# Fitting a nanobody to a polyketide cyclase

How does a binder cover a surface that mixes greasy side chains with charges and exposed backbone? Burying nonpolar groups is favorable, but a polar group that loses its water needs a new partner. Our target, a polyketide cyclase from Neisseriales, poses this problem across a helical stretch and its neighboring loops. The binder is a 124-residue nanobody. All structures and changes in binding described here are predictions, not measurements.

Target sequence: MQFEHIVLVNDPRVDSAPLTVAQLWRGLMRRAEDPMLFMEQLEGARVTERGQDWFRRELDFGHFTVADTVHVVHEKSLRFDTEASESHPGGSLTVAIETPAPGVLCVRFSYQTGLPEQPGQEGGDASDSYFVPWVKSAYRDTDVDAIRQIRALAAAGELG

Starting nanobody: QVKLEESGGGLVQAGGSLRLSCAASERNPHVLFQAWFRQAPGAEREFVAVIVPFLGKTYYADSVKGRFTISRDNAKVTVYLQMNNLKREDTAVYFCAVSIGLRPRRRRELRDYWGQGTQVTVSS

In silico complex, binder last:
């Protein structure tokens, strides 16, 4: 399953205190390095290994754990490569900061998941997954919530 | 094969509440998605709610939004549907469904499994 969407961070029509690229980046990095602040379903999280422009994480959901690798391009993008498991479809998420026009700041979320695009097309039975059309909404809502939380951190003076 | 067992259905007066439960078989399968669907007499099966555990997110049909809550037990793969402010239109057989990730060597395969259903009847 492959899709993308864009979340507007600064709306020049309504925002009186827009975020800078640096503030947005620090928020995105904080979400990546300390996801417990953003994801209430997590019972634990730790960074298991670091390189110069990447790190590995283990995320504990209680019943299961998920491992991913985060690839970092400073103030431009993060890519999360998630291992498939019995409890997670796996795939990648790219989170990219974009400035398409003066005063406009947004984040592009690009998903490449291990999920099939349609029921029954990837070797399953004819009754395969009625859930997939609804799951895209859940991914989008997660990303919208993340940006809302980053704005809240900035408003509280926690992003420098 | 995953076997699902619903419970908690019954007769309730309009405005009342019920809590449905769905338990998987003793072999605790690894589920990716968990949902409730319903089917009223003479109608097509309709979506009610879904939970995506690895995102910690829920999604609801417009007809039940604000009245129904889907949840799960993180220690076990048991899913619940709390139904509040029930209406006559909520009368249906309610089905628990799960989507299980099977891992062939190169591709994840999804399989959906359905319970046999539990009757919910809302009276005036």
């Amino acid at each position: 399953m492959q899709f993308e969407h864009i979340v507007l961070v600064n709306d020049p029509r309504v925002d009186s205190a827009p975020l800078t690229v640096a503030q947005l980046w620090r928020g995105l990095m904080r979400r990546a390095e300390d996801p417990m602040l953003f994801m209430e379903q997590l019972e634990g999280a730790r960074v298991t290994e670091r390189g110069q422009d990447w790190f590995r994480r283990e995320l504990d959901f209680g019943h299961f754990t998920v491992a991913d690798t985060v690839h970092v391009v400073h103030e431009k993008s993060l890519r999360f490569d998630t291992e498939a498991s019995e409890s997670h479809p796996g795939g990648s998420l790219t989170v990219a900061i974009e400035t398409p026009a003066p005063g406009v700041l947004c984040v592009r979320f690009s998903y490449q998941t291990g999920l099939p695009e349609q029921p029954g097309q990837e070797g399953g039975d004819a009754s395969d997954s009625y859930f997939v059309p609804w799951v895209k909404s859940a991914y989008r809502d997660t990303d919208v919530d993340a940006i809302r939380q980053i704005r809240a951190l900035a408003a509280a003076g926690e992003l420098g | 094969q995953v076997k699902l067992e619903e419970s908690g259905g019954g007769l309730v007066q309009a405005g009342g509440s019920l809590r449905l439960s769905c338990a998987a078989s003793e072999r605790n399968p690894h589920v990716l998605f968990q949902a409730w669907f319903r089917q009223a007499p003479g109608a097509e099966r309709e979506f009610v709610a879904v939970i995506v555990p690895f995102l910690g997110k829920t999604y609801y049909a417009d007809s039940v939004k604000g009245r129904f809550t889907i949840s799960r037990d993180n220690a076990k793969v048991t899913v619940y549907l709390q139904m509040n402010n029930l209406k006559r239109e909520d009368t249906a057989v309610y089905f628990c469904a799960v989507s299980i990730g099977l891992r062939p060597r190169r591709r994840r395969e999804l399989r959906d499994y359905w319970g046999q259903g539990t009757q919910v009847t809302v009276s005036s």

Numbering runs sequentially along each chain, without antibody conventions. Every mutation is in the nanobody, whose binding loops are CDR1, CDR2 and CDR3. Each candidate is built on the running best and compared with it.

## CDR3, CDR1 and the loop around target His88

We begin in CDR3 with R108Y. Arg108 hydrogen-bonds to the backbone of target Ser85 and His88 and rests against Pro89. The mutation is predicted to be beneficial and is carried forward. Tyr108 packs against target His88, Pro89 and Leu115, so a broad ring probably suits this patch better than a flexible, charged chain.

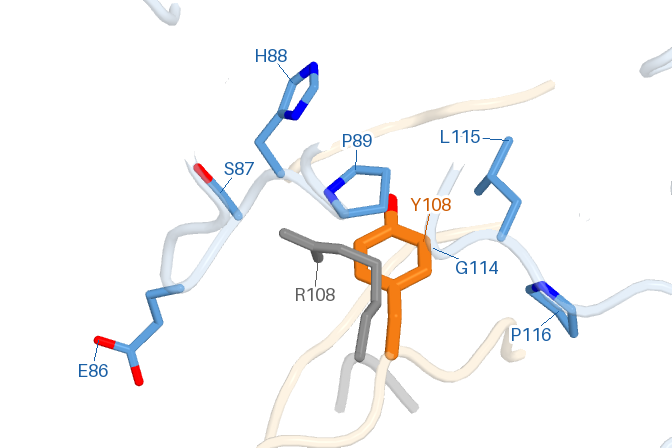
R108Y near target His88, Pro89 and Leu115, with the old side chain gray, the new one orange and target residues blue. Dashes in these pictures mark polar contacts in a single prediction; a bond that most other predictions lack is treated as absent in the text.

In CDR1, H30F replaces a histidine that touches target Phe64 and Ser87 and hydrogen-bonds to the Ser87 backbone. The predicted effect is neutral, and His30 stays. Phenylalanine adds contact with target His88 but gives up the hydrogen bond, while binder Tyr108 loses target Leu115. Gains and losses may cancel.

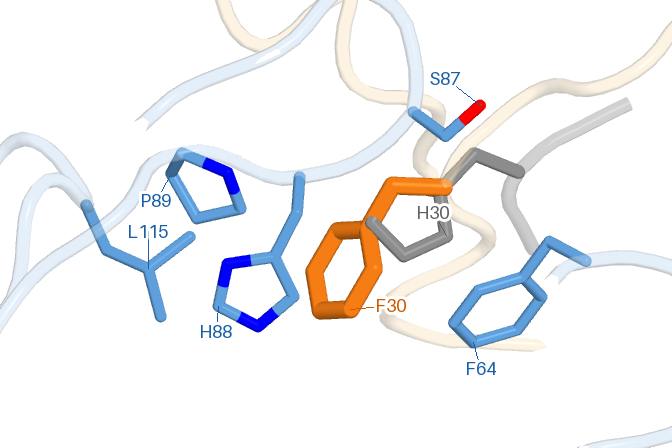
H30F with target Phe64, Ser87 and His88.

R111Y changes a CDR3 arginine that has no steady target contact in the running best. By the model, this candidate is far less likely to bind, and it is dropped. The complex cannot be placed with confidence, so contacts offer no explanation. A residue can evidently matter without holding the target directly.

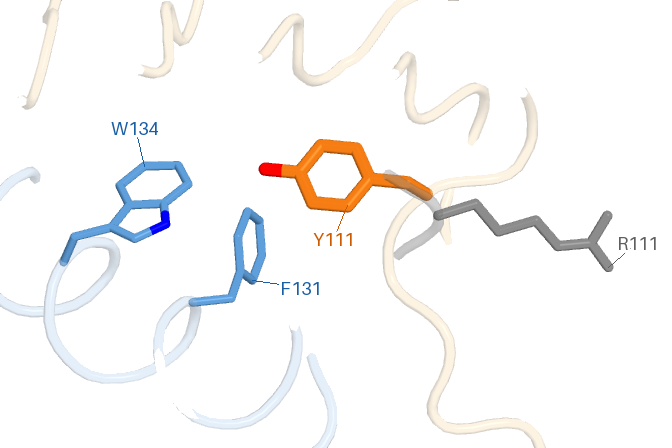
R111Y with target Phe131 and Trp134.

Also in CDR3, L102Y alters a leucine that only grazes target Glu86. The score is essentially unchanged, and Leu102 remains. The tyrosine finds no lasting partner, which suggests that its extra surface goes unused.

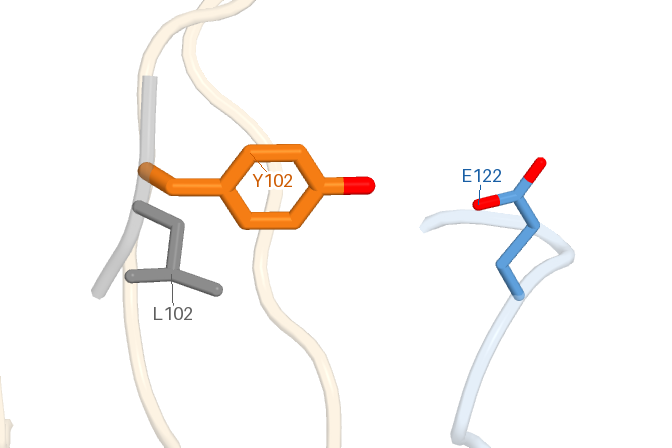
L102Y with target Glu122.

## The helix and its neighboring loops

Y59N acts on CDR2, where Tyr59 lies against target Trp134 and Ala138 and hydrogen-bonds to Asp141 and the Ala138 backbone. The mutation is predicted to be strongly deleterious and is rejected. Asn59 bonds instead to target Ser137 and the Trp134 backbone, and the binder shifts. A short amide probably cannot both cover the helix and reach Asp141.

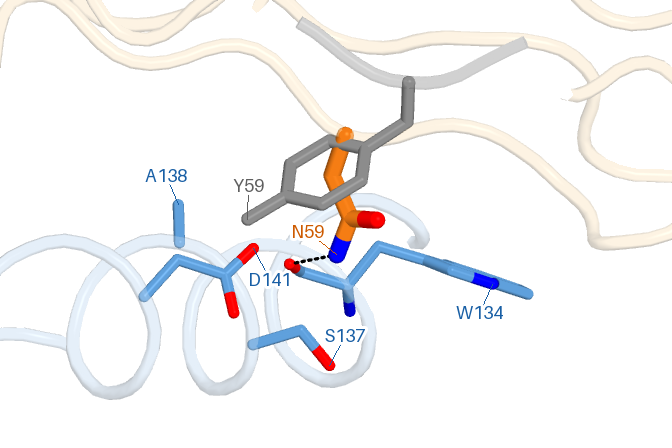
Y59N with target Trp134, Ser137, Ala138 and Asp141.

The next candidate is F54E+D112E. In CDR2, Phe54 packs on target Phe61 and Tyr139, and its backbone bonds to Gln41. In CDR3, Asp112 touches target Phe131. The pair is superior by the score and joins the running best.

Glu54 keeps the Gln41 bond, lies against target Phe61 and Phe64, and hydrogen-bonds to His88, while Glu112 still touches Phe131. Glutamate may suit position 54 by offering both methylene groups for packing and a polar tip, but neither mutation can be credited alone.

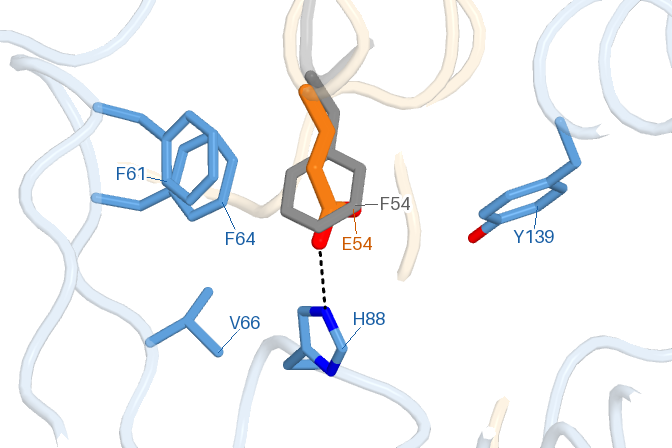
F54E with target Phe61, Phe64, His88 and Tyr139.

N28D+R103L combines changes in CDR1 and CDR3. Asn28 brushes target His63 and Ser87. Arg103 packs on target Glu86 and hydrogen-bonds to the backbone of Ser85, Glu86 and Pro89. The model rates this candidate less likely to bind, so both originals stay. Asp28 remains peripheral, and Leu103 packs along target Ala84 to Glu86 without the hydrogen bonds. Their loss is a plausible cause, though the pair does not isolate it.

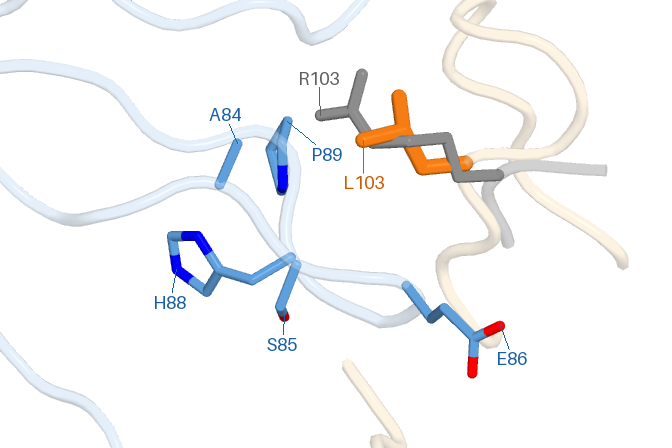
R103L with target Ala84, Ser85, Glu86 and Pro89.

F33L trims a CDR1 residue that sits against target Phe131. It is predicted to be beneficial, and we keep it. Leu33 touches the same partner, and binder Arg103 loses its bond to target Pro89, so the contacts do not explain the gain. Perhaps a smaller hydrophobic group fits more easily against the helix.

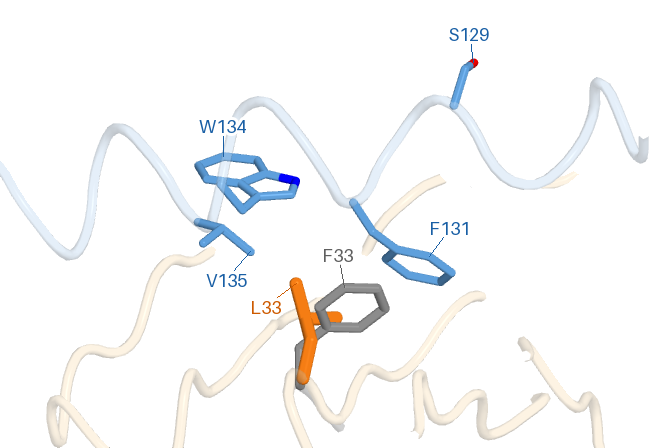
F33L with target Phe131, Trp134 and Val135.

In L55Y+E109R, the CDR2 leucine packs on target Ala138 and Tyr139 and bonds through its backbone to Gln41. The CDR3 glutamate has no stable partner. This candidate is far inferior by the score and is discarded. Tyr55 trades the leucine's contacts for target Met39, Leu59 and Phe61, while Arg109 scarcely reaches Gly123. The ring may be too large for the leucine's place, although Arg109 could share the blame.

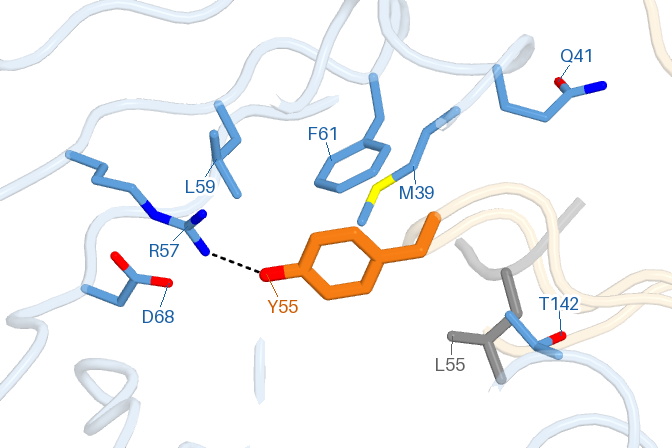
L55Y with target Met39, Gln41, Leu59 and Phe61.

## Around target Ser85 to Pro89

H30F now returns in a changed background, where His30 touches target Phe64, Ser87 and His88 and bonds to the Ser87 backbone. The candidate is more likely to bind, by the model, and becomes the running best. Phe30 settles against target His88, Pro89 and Leu115, the patch that binder Tyr108 also covers. Elsewhere, binder Leu33, Ala35 and Phe37 gain contact with target Val135, Phe131 and Trp134, respectively.

The intervening mutations may have let the ring sit differently. A substitution that is neutral in one background can be worth testing in another.

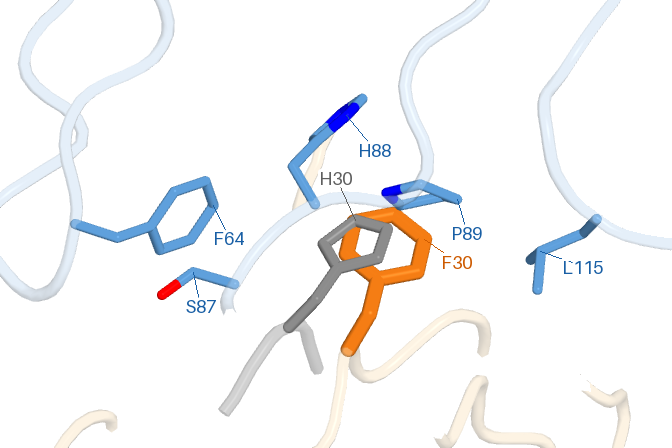
H30F with target His88, Pro89 and Leu115.

R103V changes the CDR3 arginine alone, which at this stage hydrogen-bonds to the backbone of target Ser85. The prediction is deleterious, so Arg103 stays. Valine makes only glancing contact with Ser85, and some CDR1 packing on the helix disappears. Like leucine, it has no side-chain donor to offer the target backbone, which may account for the decline.

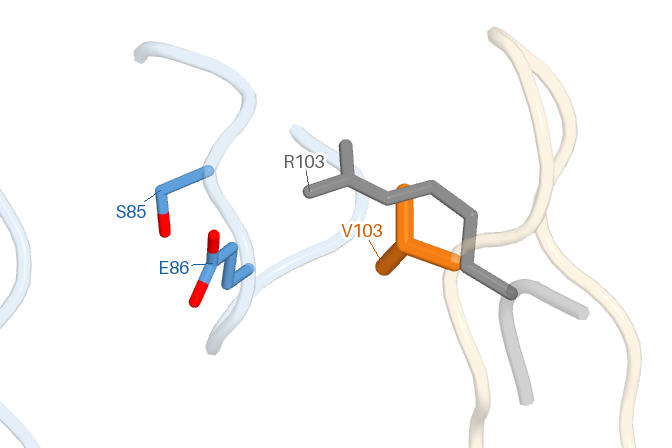
R103V with target Ser85 and Glu86.

## CDR2 and its partners

E54K reverses a charge. Glu54 currently packs on target Phe61, hydrogen-bonds to His88 and Tyr139, and holds Gln41 through its backbone. The candidate is inferior by the score and is set aside. Lys54 keeps most of these partners and adds target Phe64, but loses the Tyr139 bond. A carboxylate seems better suited to bridging the histidine and tyrosine.

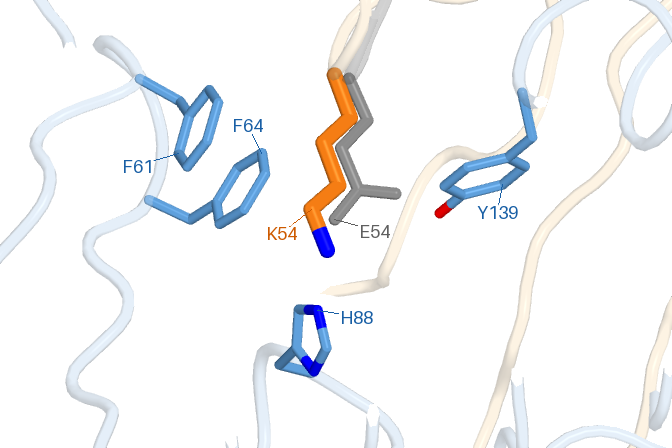
E54K with target Phe61, Phe64, His88 and Tyr139.

Next comes N28R+L55W. Asn28 just brushes target Glu86, while Leu55 retains its packing on Ala138 and Tyr139 and its backbone bond to Gln41. The pair is predicted to be strongly deleterious and is not kept. Arg28 stays marginal. Trp55 adds target Met39 and Thr142 to the packing but loses the Gln41 bond, as Tyr55 does. Bulky rings may displace the CDR2 backbone, though neither is tested alone.

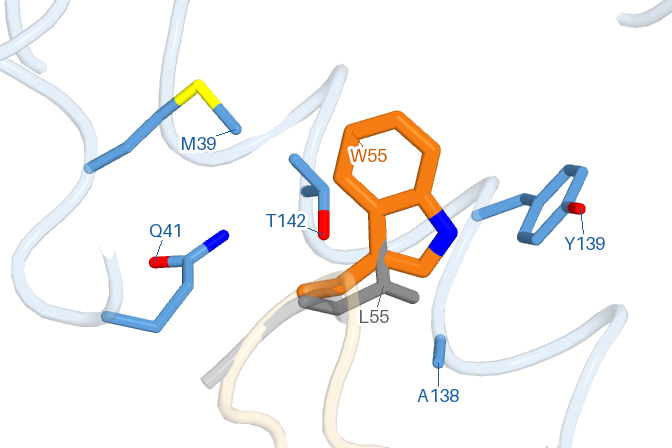
L55W with target Met39, Gln41, Ala138, Tyr139 and Thr142.

Y59D replaces the tyrosine that now packs on target Ala138 and hydrogen-bonds to Asp141. The model finds binding much less likely, and Tyr59 is retained. Asp59 touches only target Trp134, and the binder moves. Charge repulsion from Asp141 may contribute, but uncharged asparagine also fares badly, so the lost ring and reach are the simpler explanation.

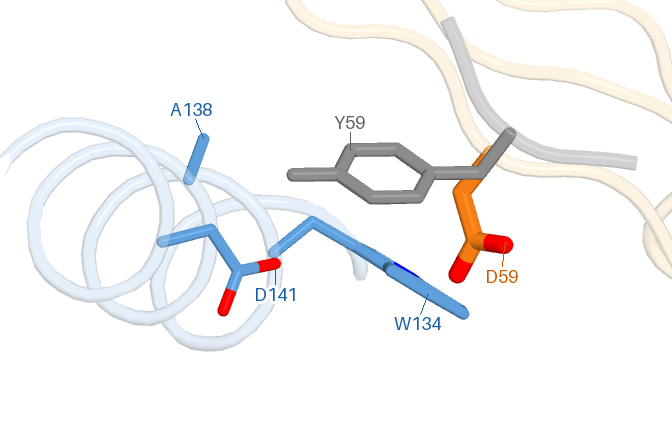
Y59D with target Trp134, Ala138 and Asp141.

## CDR3 beside the target loops and Phe131

R103T puts a small polar residue in place of the arginine bonded to the target Ser85 backbone. It is markedly inferior by the score and is rejected. Thr103 makes no steady contact, and binder packing on target Phe131, Trp134 and Val135 thins. Polarity alone appears insufficient: the position probably needs a donor with long reach. The contacts do not show why threonine fares worse than valine.

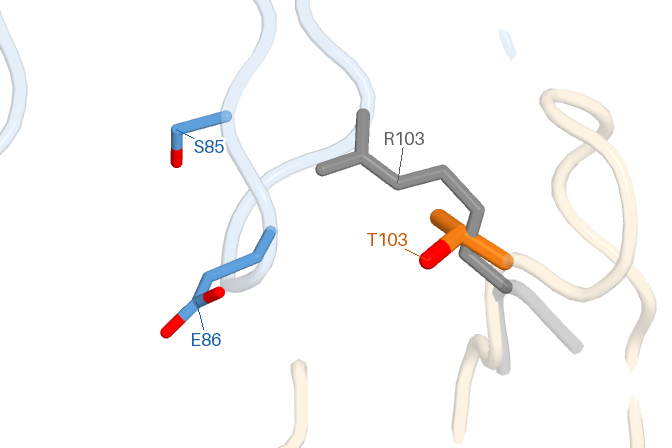
R103T with target Ser85 and Glu86.

With E112R, we alter a glutamate that now packs on target Ser129 and Phe131 and hydrogen-bonds to Ser129 and the backbone of Tyr130 and Phe131. The mutation is predicted to be deleterious, so Glu112 stays. Arg112 turns to target Asp125 for a salt bridge and Ser127 for a hydrogen bond, and the pose shifts. Backbone NH groups at the start of a helix favor an acceptor, which probably explains the preference for glutamate.

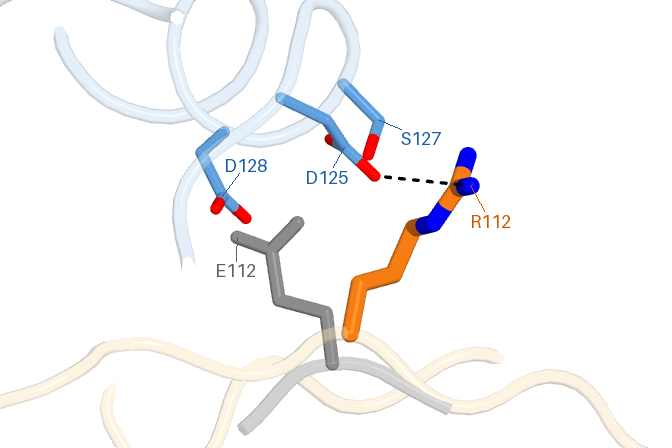
E112R with target Asp125, Ser127 and Asp128, the old binder overlaid on the new pose.

S99K lengthens a small CDR3 residue lying against target Phe131. By the model, the candidate is less likely to bind, and it is dropped. Lys99 keeps that contact and forms a salt bridge with target Asp128, but the binder shifts, and its Ala35 and Phe37 lose target Phe131 and Trp134, respectively. The ion pair apparently does not repay the disturbed packing.

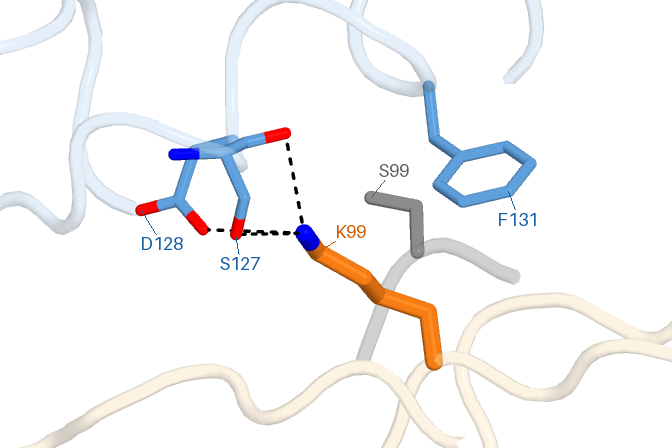
S99K with target Ser127, Asp128 and Phe131.

## The interface as a whole

The best design carries H30F+F33L+F54E+R108Y+D112E. It is far superior to the starting nanobody by the score, and its interface is predicted with confidence.

Final nanobody: QVKLEESGGGLVQAGGSLRLSCAASERNPFVLLQAWFRQAPGAEREFVAVIVPELGKTYYADSVKGRFTISRDNAKVTVYLQMNNLKREDTAVYFCAVSIGLRPRRRYELREYWGQGTQVTVSS

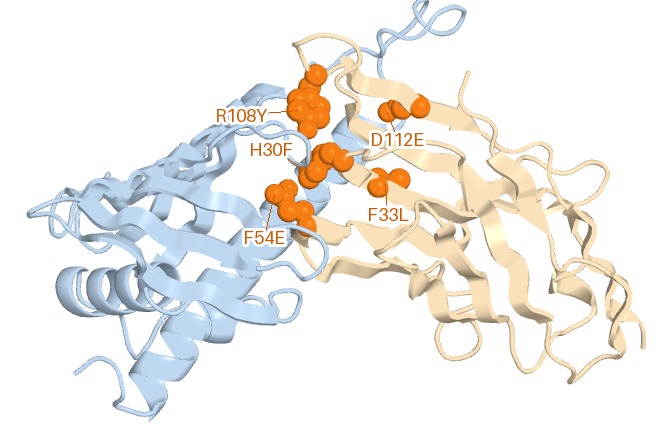
The final complex, with the target pale blue, the binder pale orange and side chains that differ from the start as orange spheres.

The predictions favor a close hydrophobic fit around target Phe131, Trp134 and Val135. Binder Leu33 and small residues at 35, 97 and 99 provide it, alongside framework Phe37, Phe47 and Trp114, although most of these positions go untested. Further along the helix, the model favors leucine at binder position 55, against target Ala138 and Tyr139, and tyrosine at 59, reaching Asp141. The target patch of His88, Pro89 and Leu115 suits aromatic rings at binder positions 108 and, in this background, 30.

The favored polar residues are those that reach specific partners: binder Glu54 for target His88 and Tyr139, Arg103 for the Ser85 backbone, and Glu112 for the start of the helix. The predictions argue against short replacements at binder positions 59 and 103, positive charges at 54, 99 and 112, tyrosine at 111, and probably large rings at 55. An added salt bridge is not favored here when it moves the binder out of its fit against the helix.